Biochemist: The target is a bacterial acetyltransferase: MNEIKKDKDKFYIGENSANPIAEITFISTDDNKLIVNHTYVSDSLRGQGIAMKLVEKVIEYARAENKKIVPACSYVDKVMTNKDEYKDILE

The starting binder is: SDDFDDIDDDDADDDAQADFSAEFIAAALENGDLSGIKNPRRRRIIRRLLRHKDIILKILKKS

This is the structural model for those sequences.
């Protein structure tokens, strides 16, 4: 299992953040929002729930920082919107 | 089993990141025109971003 690492603007799997084999990126605003704009999982990692694990990392981060998530990519929009369990952290 | 063939397609849905780049988002927000965006999920995402237009445009244009 590949370790999920954090850089300032992303959670990722890979040797370094510039060449990830999986990543979820976000833009931090000065009004306490995370605009989650990109989710990518390479074909070699598909079928392992990696995309959802990355979303969970962003959710944990947002809750710890008292920030709201703005879904701005298709995967995060699909997973998080219209779900009662995320209603408190969705913008 | 029946469940696994649905899940793999979800990871492929973000293949439009090249078309949904920061530059594309900035242009769509400045124009306010959604007519060129046919995918319902993408339209919903842009409408959501429009609620925060000024902040997003400031950040995207500075990056």
């Amino acid at each position: 299992m590949n370790e999920i690492k954090k850089d300032k603007d992303k959670f990722y799997i890979g040797e370094n953040s510039a060449n990830p084999i999986a990543e979820i990126t976000f833009i931090s605003t000065d009004d306490n929002k995370l605009i989650v704009n990109h989710t990518y999982v390479s074909d070699s990692l598909r079928g392992q729930g990696i995309a959802m694990k990355l979303v969970e990392k962003v959710i944990e981060y947002a809750r710890a920082e008292n920030k709201k998530i703005v879904p701005a990519c298709s995967y995060v929009d699909k997973v998080m919107t219209n779900k009662d369990e995320y209603k408190d952290i969705l913008e | 089993s029946d469940d696994f063939d649905d899940i793999d397609d979800d990871d492929a849905d973000d293949d439009a990141q090249a078309d949904f780049s920061a530059e594309f988002i900035a242009a769509a927000l400045e124009n306010g025109d959604l007519s060129g965006i046919k995918n319902p999920r993408r339209r919903r995402i842009i409408r959501r971003l429009l609620r925060h237009k000024d902040i997003i445009l400031k950040i995207l244009k500075k990056s």

Structural biologist: Every structure and binding outcome here is computed rather than measured.

Biochemist: What is the expected affinity change for the D10Y, R44K, L49Y candidate?

Structural biologist: A decrease, so the starting design remains the baseline. Originally, binder Arg44 forms a salt bridge with target Asp77, Leu49 rests on target Ala72, and Asp10 has no stable partner. The candidate cannot be placed reliably. Tyrosine may crowd Ala72, but no swap is isolated.

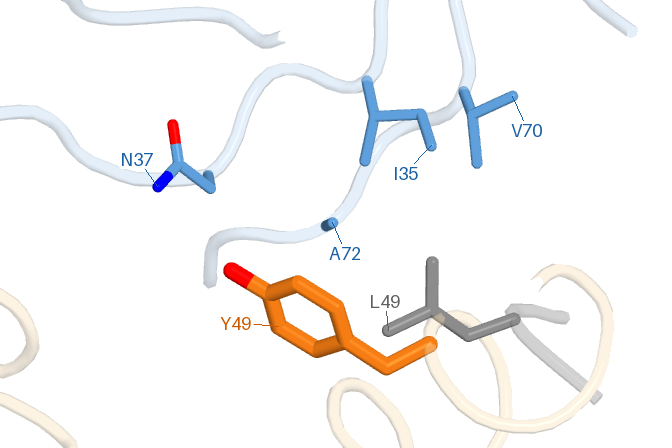
L49Y near target Val70 and Ala72, with the old side chain gray, the new one orange and target residues blue. Each close-up shows one of several predicted models, with close polar atoms joined by dashes; the text counts only contacts that most of the models share.

Biochemist: What do R41Y, I45R and H52K do to affinity?

Structural biologist: They are predicted to reduce it, and the binding position becomes uncertain. In the baseline, Arg41 pairs with target Asp77, Ile45 covers target Ala72 and Cys73, and His52 meets target Lys33, Val70 and Glu91. Losing a salt bridge or putting charge on a nonpolar patch could each be costly.

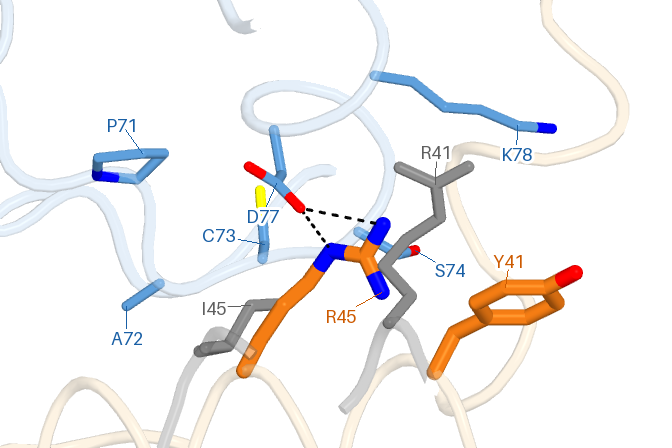
I45R and R41Y by target Ala72, Cys73 and Asp77.

Biochemist: How does R44L affect binding?

Structural biologist: Neutral, by prediction. Leucine in the binder's third helix only grazes target Asp77, the pose moves, and binder Arg41 stops leaning on that aspartate. Arg44's salt bridge seems dispensable, perhaps because binder Arg41 and Arg48 also pair with Asp77. The baseline stands.

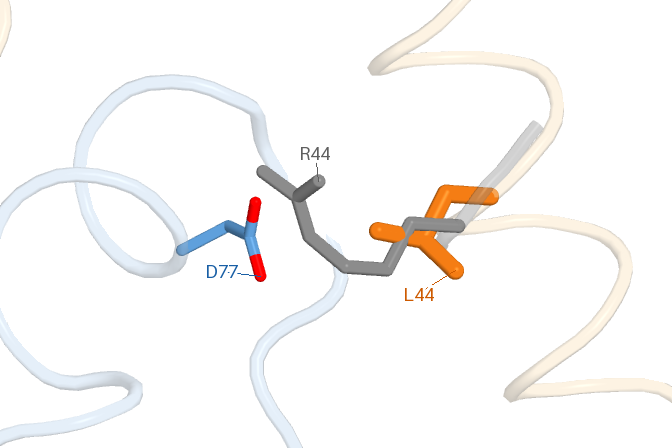
R44L beside target Asp77.

Biochemist: What affinity change is expected from D11Y, D13Y and I59L?

Structural biologist: None to speak of, so they are dropped. Binder position 11 stays unengaged, Tyr13 gains target Arg46, and Leu59 keeps target Ile27 but loses Thr29. As the binder shifts, its His52 trades target Lys33 and Glu91 for Ile35. Gains and losses may cancel.

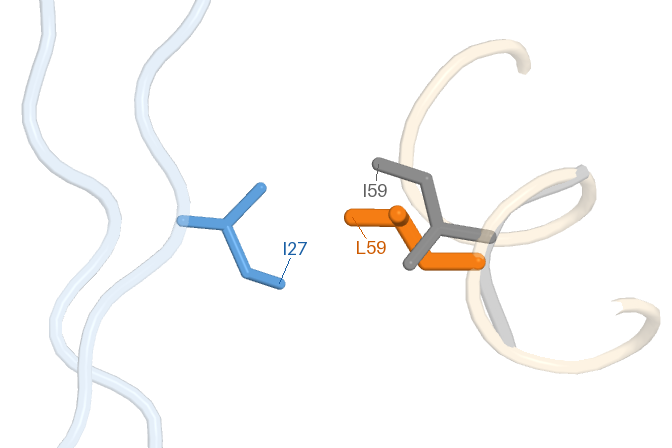
I59L near target Ile27, with the old binder overlaid on the new pose.

Biochemist: What does I55P do to affinity?

Structural biologist: It raises predicted affinity and joins the baseline. Proline, early in the binder's fourth helix, touches target Thr29 and Asp31 just as isoleucine does. The pose adjusts, bringing binder Phe20 onto target Cys73 and Lys58 onto target Asp30. Proline restricts the backbone, so the benefit may come from repositioning its neighbours.

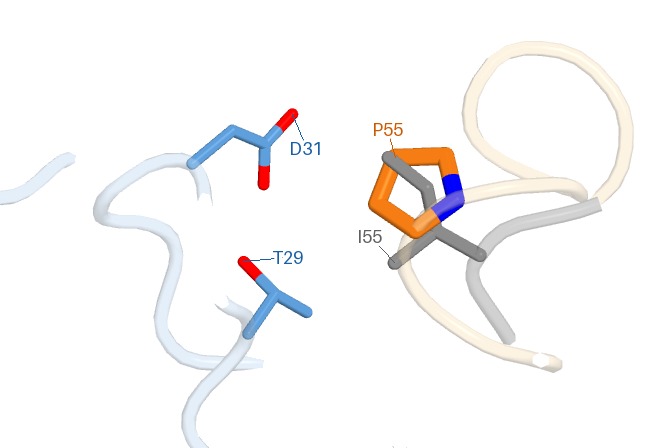
I55P against target Thr29 and Asp31.

Biochemist: Briefly, what's the effect of D11H, R41W and H52L?

Structural biologist: Strongly negative for predicted binding, with no dependable pose. Binder Asp11 has no lasting contact to lose. Tryptophan, however, cannot replace Arg41's charge at target Asp77, and leucine is less polar than His52 beside target Lys33 and Glu91. Either might matter.

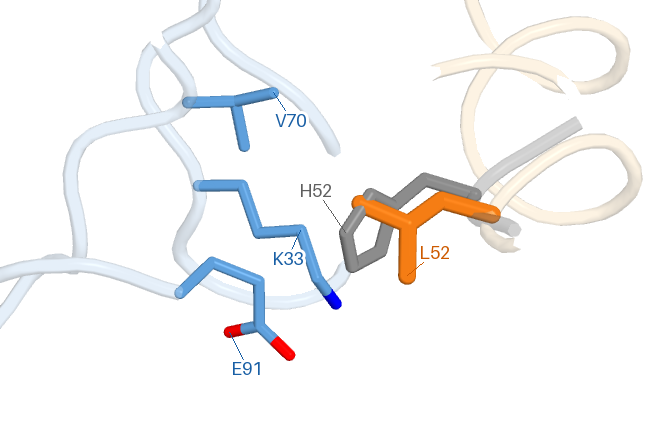
H52L near target Lys33, Val70 and Glu91.

Biochemist: What is the expected affinity change for A18G?

Structural biologist: Essentially none, so alanine stays. Neither residue at this binder loop position holds the target steadily, and binder Phe20 slips off target Cys73 at no apparent cost.

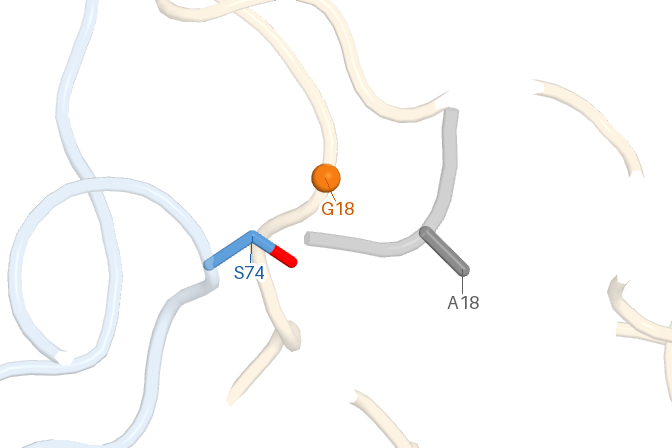
A18G near target Ser74, with the old binder overlaid on the new pose.

Biochemist: What do D11E, I45L and R48D do to affinity?

Structural biologist: They cut it sharply in the prediction, leaving no trustworthy pose. Baseline Arg48 lies on target Val70 and Pro71, hydrogen-bonds to Pro71's backbone and pairs with Asp77. Aspartate there would probably repel Asp77. Still, I45L reshapes the side chain over target Ala72 and Cys73, and D11E comes along at an unengaged position, so the blame is unresolved.

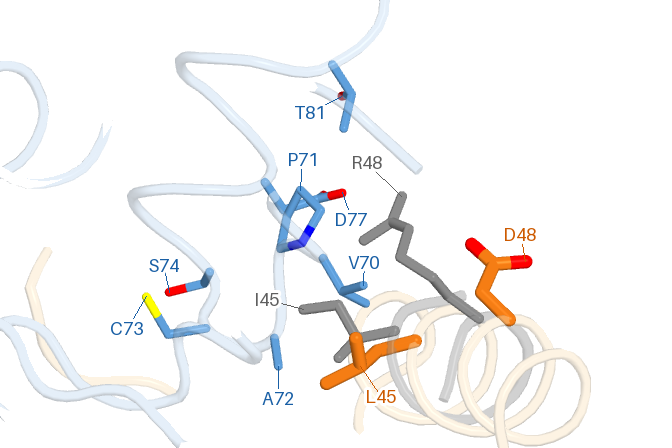
I45L and R48D overlaid on the earlier pose, by target Pro71, Ala72 and Asp77.

Biochemist: What's the effect of D10Q, D19S and I59A?

Structural biologist: Positive for predicted binding, and all three enter the baseline. In the binder's loop, Ser19 keeps aspartate's hydrogen bond and contact with target His38 and adds a bond to Thr39's backbone. Ala59 retains target Thr29 but releases Ile27, while position 10 stays free. The pose shifts and binder Phe20 leaves target Cys73. Serine's small hydroxyl may suit this strand, though its contribution isn't isolated.

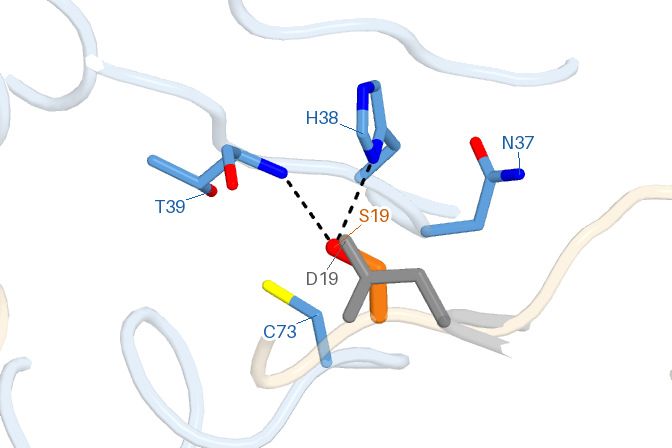
D19S beside target His38 and Thr39.

Biochemist: What affinity change is expected with F4D, I25N and L49I?

Structural biologist: A large decrease. Ile49 still meets target Ala72, and binder position 4 has no steady partner either way. Asn25 loses isoleucine's faint contact with target Ile27 and Asn37. The binder moves, and its Ser19 lets go of target His38 and Thr39. Removing hydrophobic side chains might unsettle the fold that presents this loop.

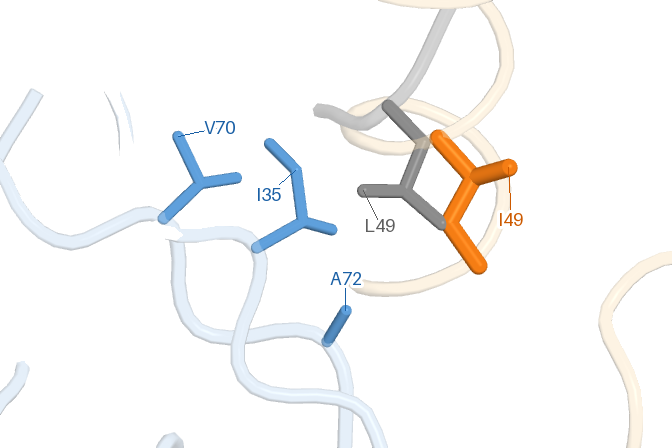
L49I near target Ile35, Val70 and Ala72.

Biochemist: What do A18K, R48Y and H52L do to affinity?

Structural biologist: They greatly reduce predicted affinity. In the current baseline, Ala18 touches target Ser74 and Tyr75, with a backbone hydrogen bond to Ser74; lysine loses all that. Tyr48 abandons target Val70, Pro71 and Asp77 for Glu91, and Leu52 loses target Lys33 as the pose moves. Several anchors go together, which plausibly explains the drop.

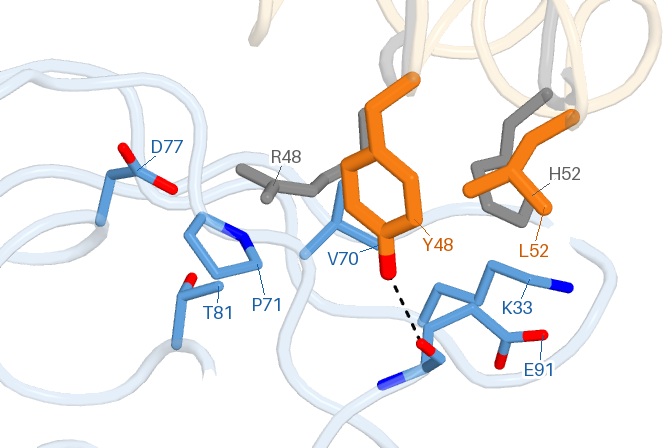
R48Y and H52L near target Val70, Asp77 and Glu91.

Biochemist: Briefly, how do D6L, F20W and R41V affect binding?

Structural biologist: Negatively, the prediction says. Val41 keeps target Ser74 but loses Lys78 and the Asp77 salt bridge. Trp20 moves from target Ala72 to Cys73 and loses the backbone-to-backbone bond with Asn37, while binder Ser19 releases target Thr39. Position 6 stays unengaged. Either the lost charge or the bulkier ring could be responsible.

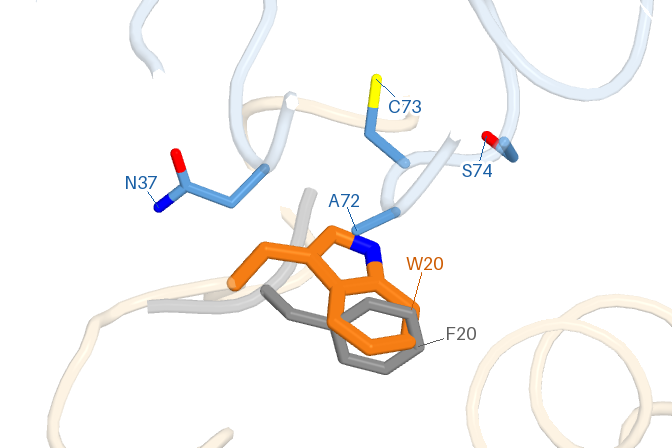
F20W near target Asn37, Ala72 and Cys73.

Biochemist: What is the expected affinity change for Q17Y, A18G and H52N?

Structural biologist: An increase, making this the baseline. Binder Gln17 only brushes target Thr39, whereas tyrosine nestles against Thr39, Tyr40, Val41 and Tyr75, with backbone bonds to Ser74 and Tyr75. Gly18 keeps its Ser74 bond. Asn52 stays on target Lys33 and gives up Val70 and Glu91 for a hydrogen bond to Asp31. The pose shifts, shedding some contacts elsewhere. The aromatic ring is a likely contributor, and A18G alone is neutral in an earlier baseline, but the credit remains shared.

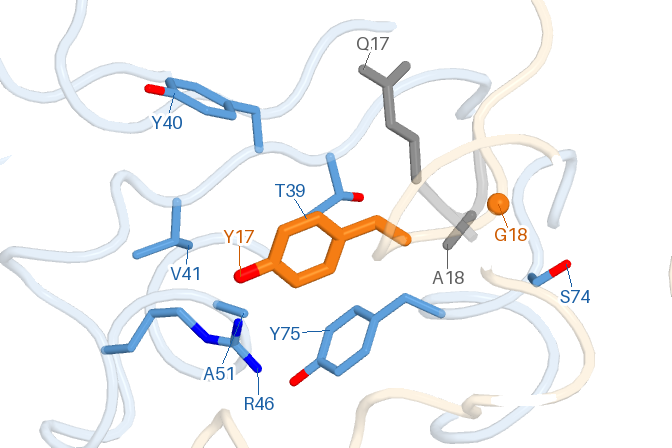
Q17Y and A18G among target Thr39, Tyr40, Val41, Ser74 and Tyr75.

Biochemist: What does K62R do to affinity?

Structural biologist: It leaves predicted affinity about level and isn't kept. Unlike lysine, arginine near the binder's end forms a salt bridge with target Asp30, and binder Phe4 gains target Tyr75. Exposed ion pairs compete with water, which may explain the lack of benefit.

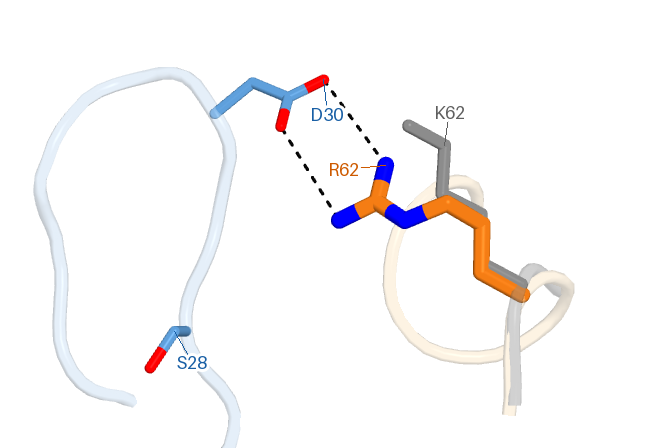
K62R near target Ser28 and Asp30.

Biochemist: What's the effect of K53R?

Structural biologist: Neutral for modelled binding, so lysine stays. Neither side chain in the binder's fourth helix engages the target. Binder Asn52 loses target Asp31 and Lys33 while Arg48 regains target Pro71, among other gains that may compensate.

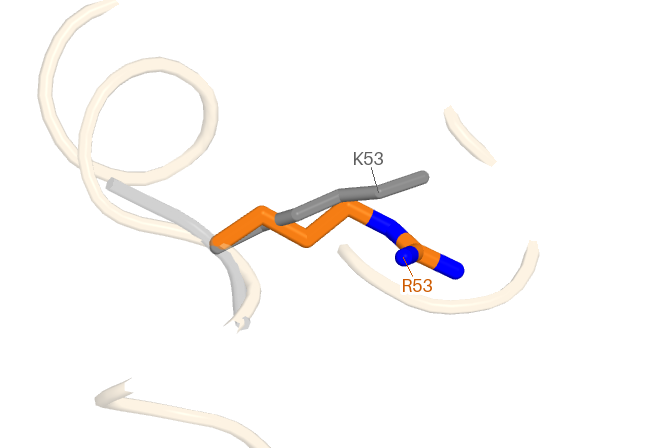
K53R, with no target residue close enough to draw.

Biochemist: What affinity change is expected for Q10D?

Structural biologist: No real change, and Gln10 is retained. This first-helix position has no stable partner either way, and binder Ile25 merely picks up target Asn37. Since restoring aspartate costs nothing evident, the earlier gain probably owes more to D19S, I59A or both.

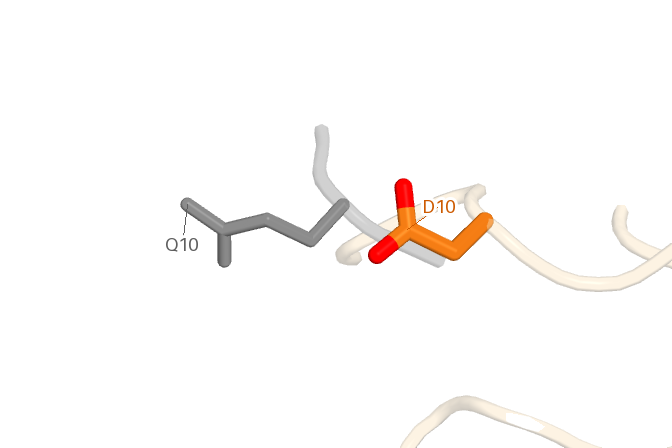
Q10D, with the old binder overlaid on the new pose and no target residue nearby.

Biochemist: What do G18R, R41Q and P55K do to affinity?

Structural biologist: They lower it substantially in the model. Arg18 keeps the backbone bond to target Ser74, Gln41 replaces the Asp77 salt bridge with hydrogen bonds to Ser74 and Asp77, and Lys55 gains a salt bridge with target Asp30. But the pose shifts, and binder Tyr17 leaves target Thr39, Tyr40 and Val41. The new polar contacts apparently cannot offset those losses.

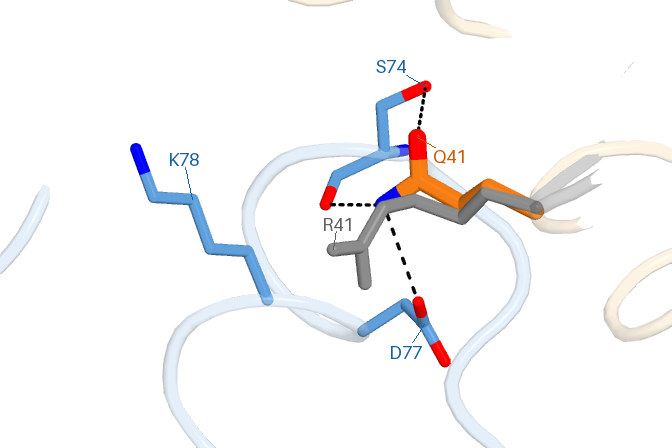
R41Q beside target Ser74, Asp77 and Lys78.

Biochemist: Briefly, how does D14E affect binding?

Structural biologist: It is predicted to be neutral, and the baseline stands. Neither acid in the binder's first helix holds the target, and binder Ile25 again picks up target Asn37 without evident benefit.

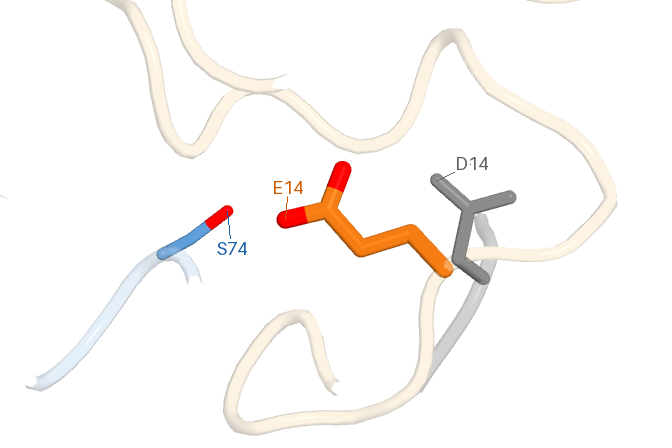
D14E near target Ser74.

Biochemist: Which design is best overall?

Structural biologist: The one carrying D10Q, Q17Y, A18G, D19S, H52N, I55P and I59A. It is predicted to bind far better than the start, with a confidently modelled interface: SDDFDDIDDQDADDDAYGSFSAEFIAAALENGDLSGIKNPRRRRIIRRLLRNKDPILKALKKS

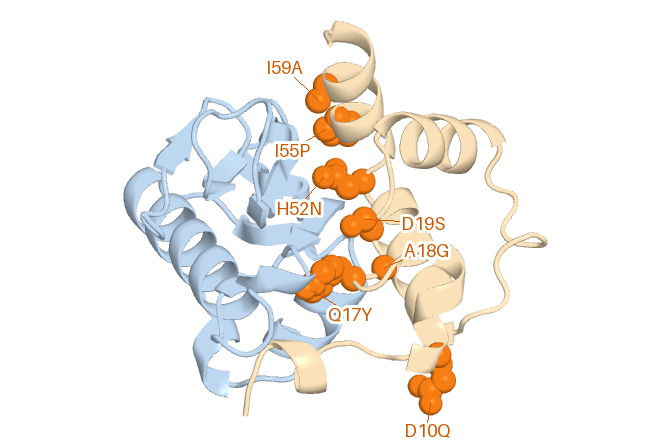
The final complex, with the target pale blue, the binder pale orange and the changed side chains as orange spheres.

Biochemist: What does this target want from a binder?

Structural biologist: The predictions favor arginines at binder positions 41 and 48 around target Asp77, with hydrophobic Ile45 and Leu49 over target Ala72. Arg44 is more negotiable. In the loop, they favor aromatic Tyr17 against target Thr39 to Val41 and Tyr75, a small residue at 18 beside Ser74, Ser19 bonding to His38 and Thr39, and Phe20's backbone pairing with Asn37. Near target Thr29 and Asp31, they favor Asn52, Pro55 and Ala59, although only proline is shown to help on its own.

They argue against replacing Arg41 or Arg48, putting long basic side chains at 18, or using leucine at 52, though that evidence comes entirely from combined swaps. Conservative swaps away from the target, or an extra peripheral salt bridge, bring little predicted gain.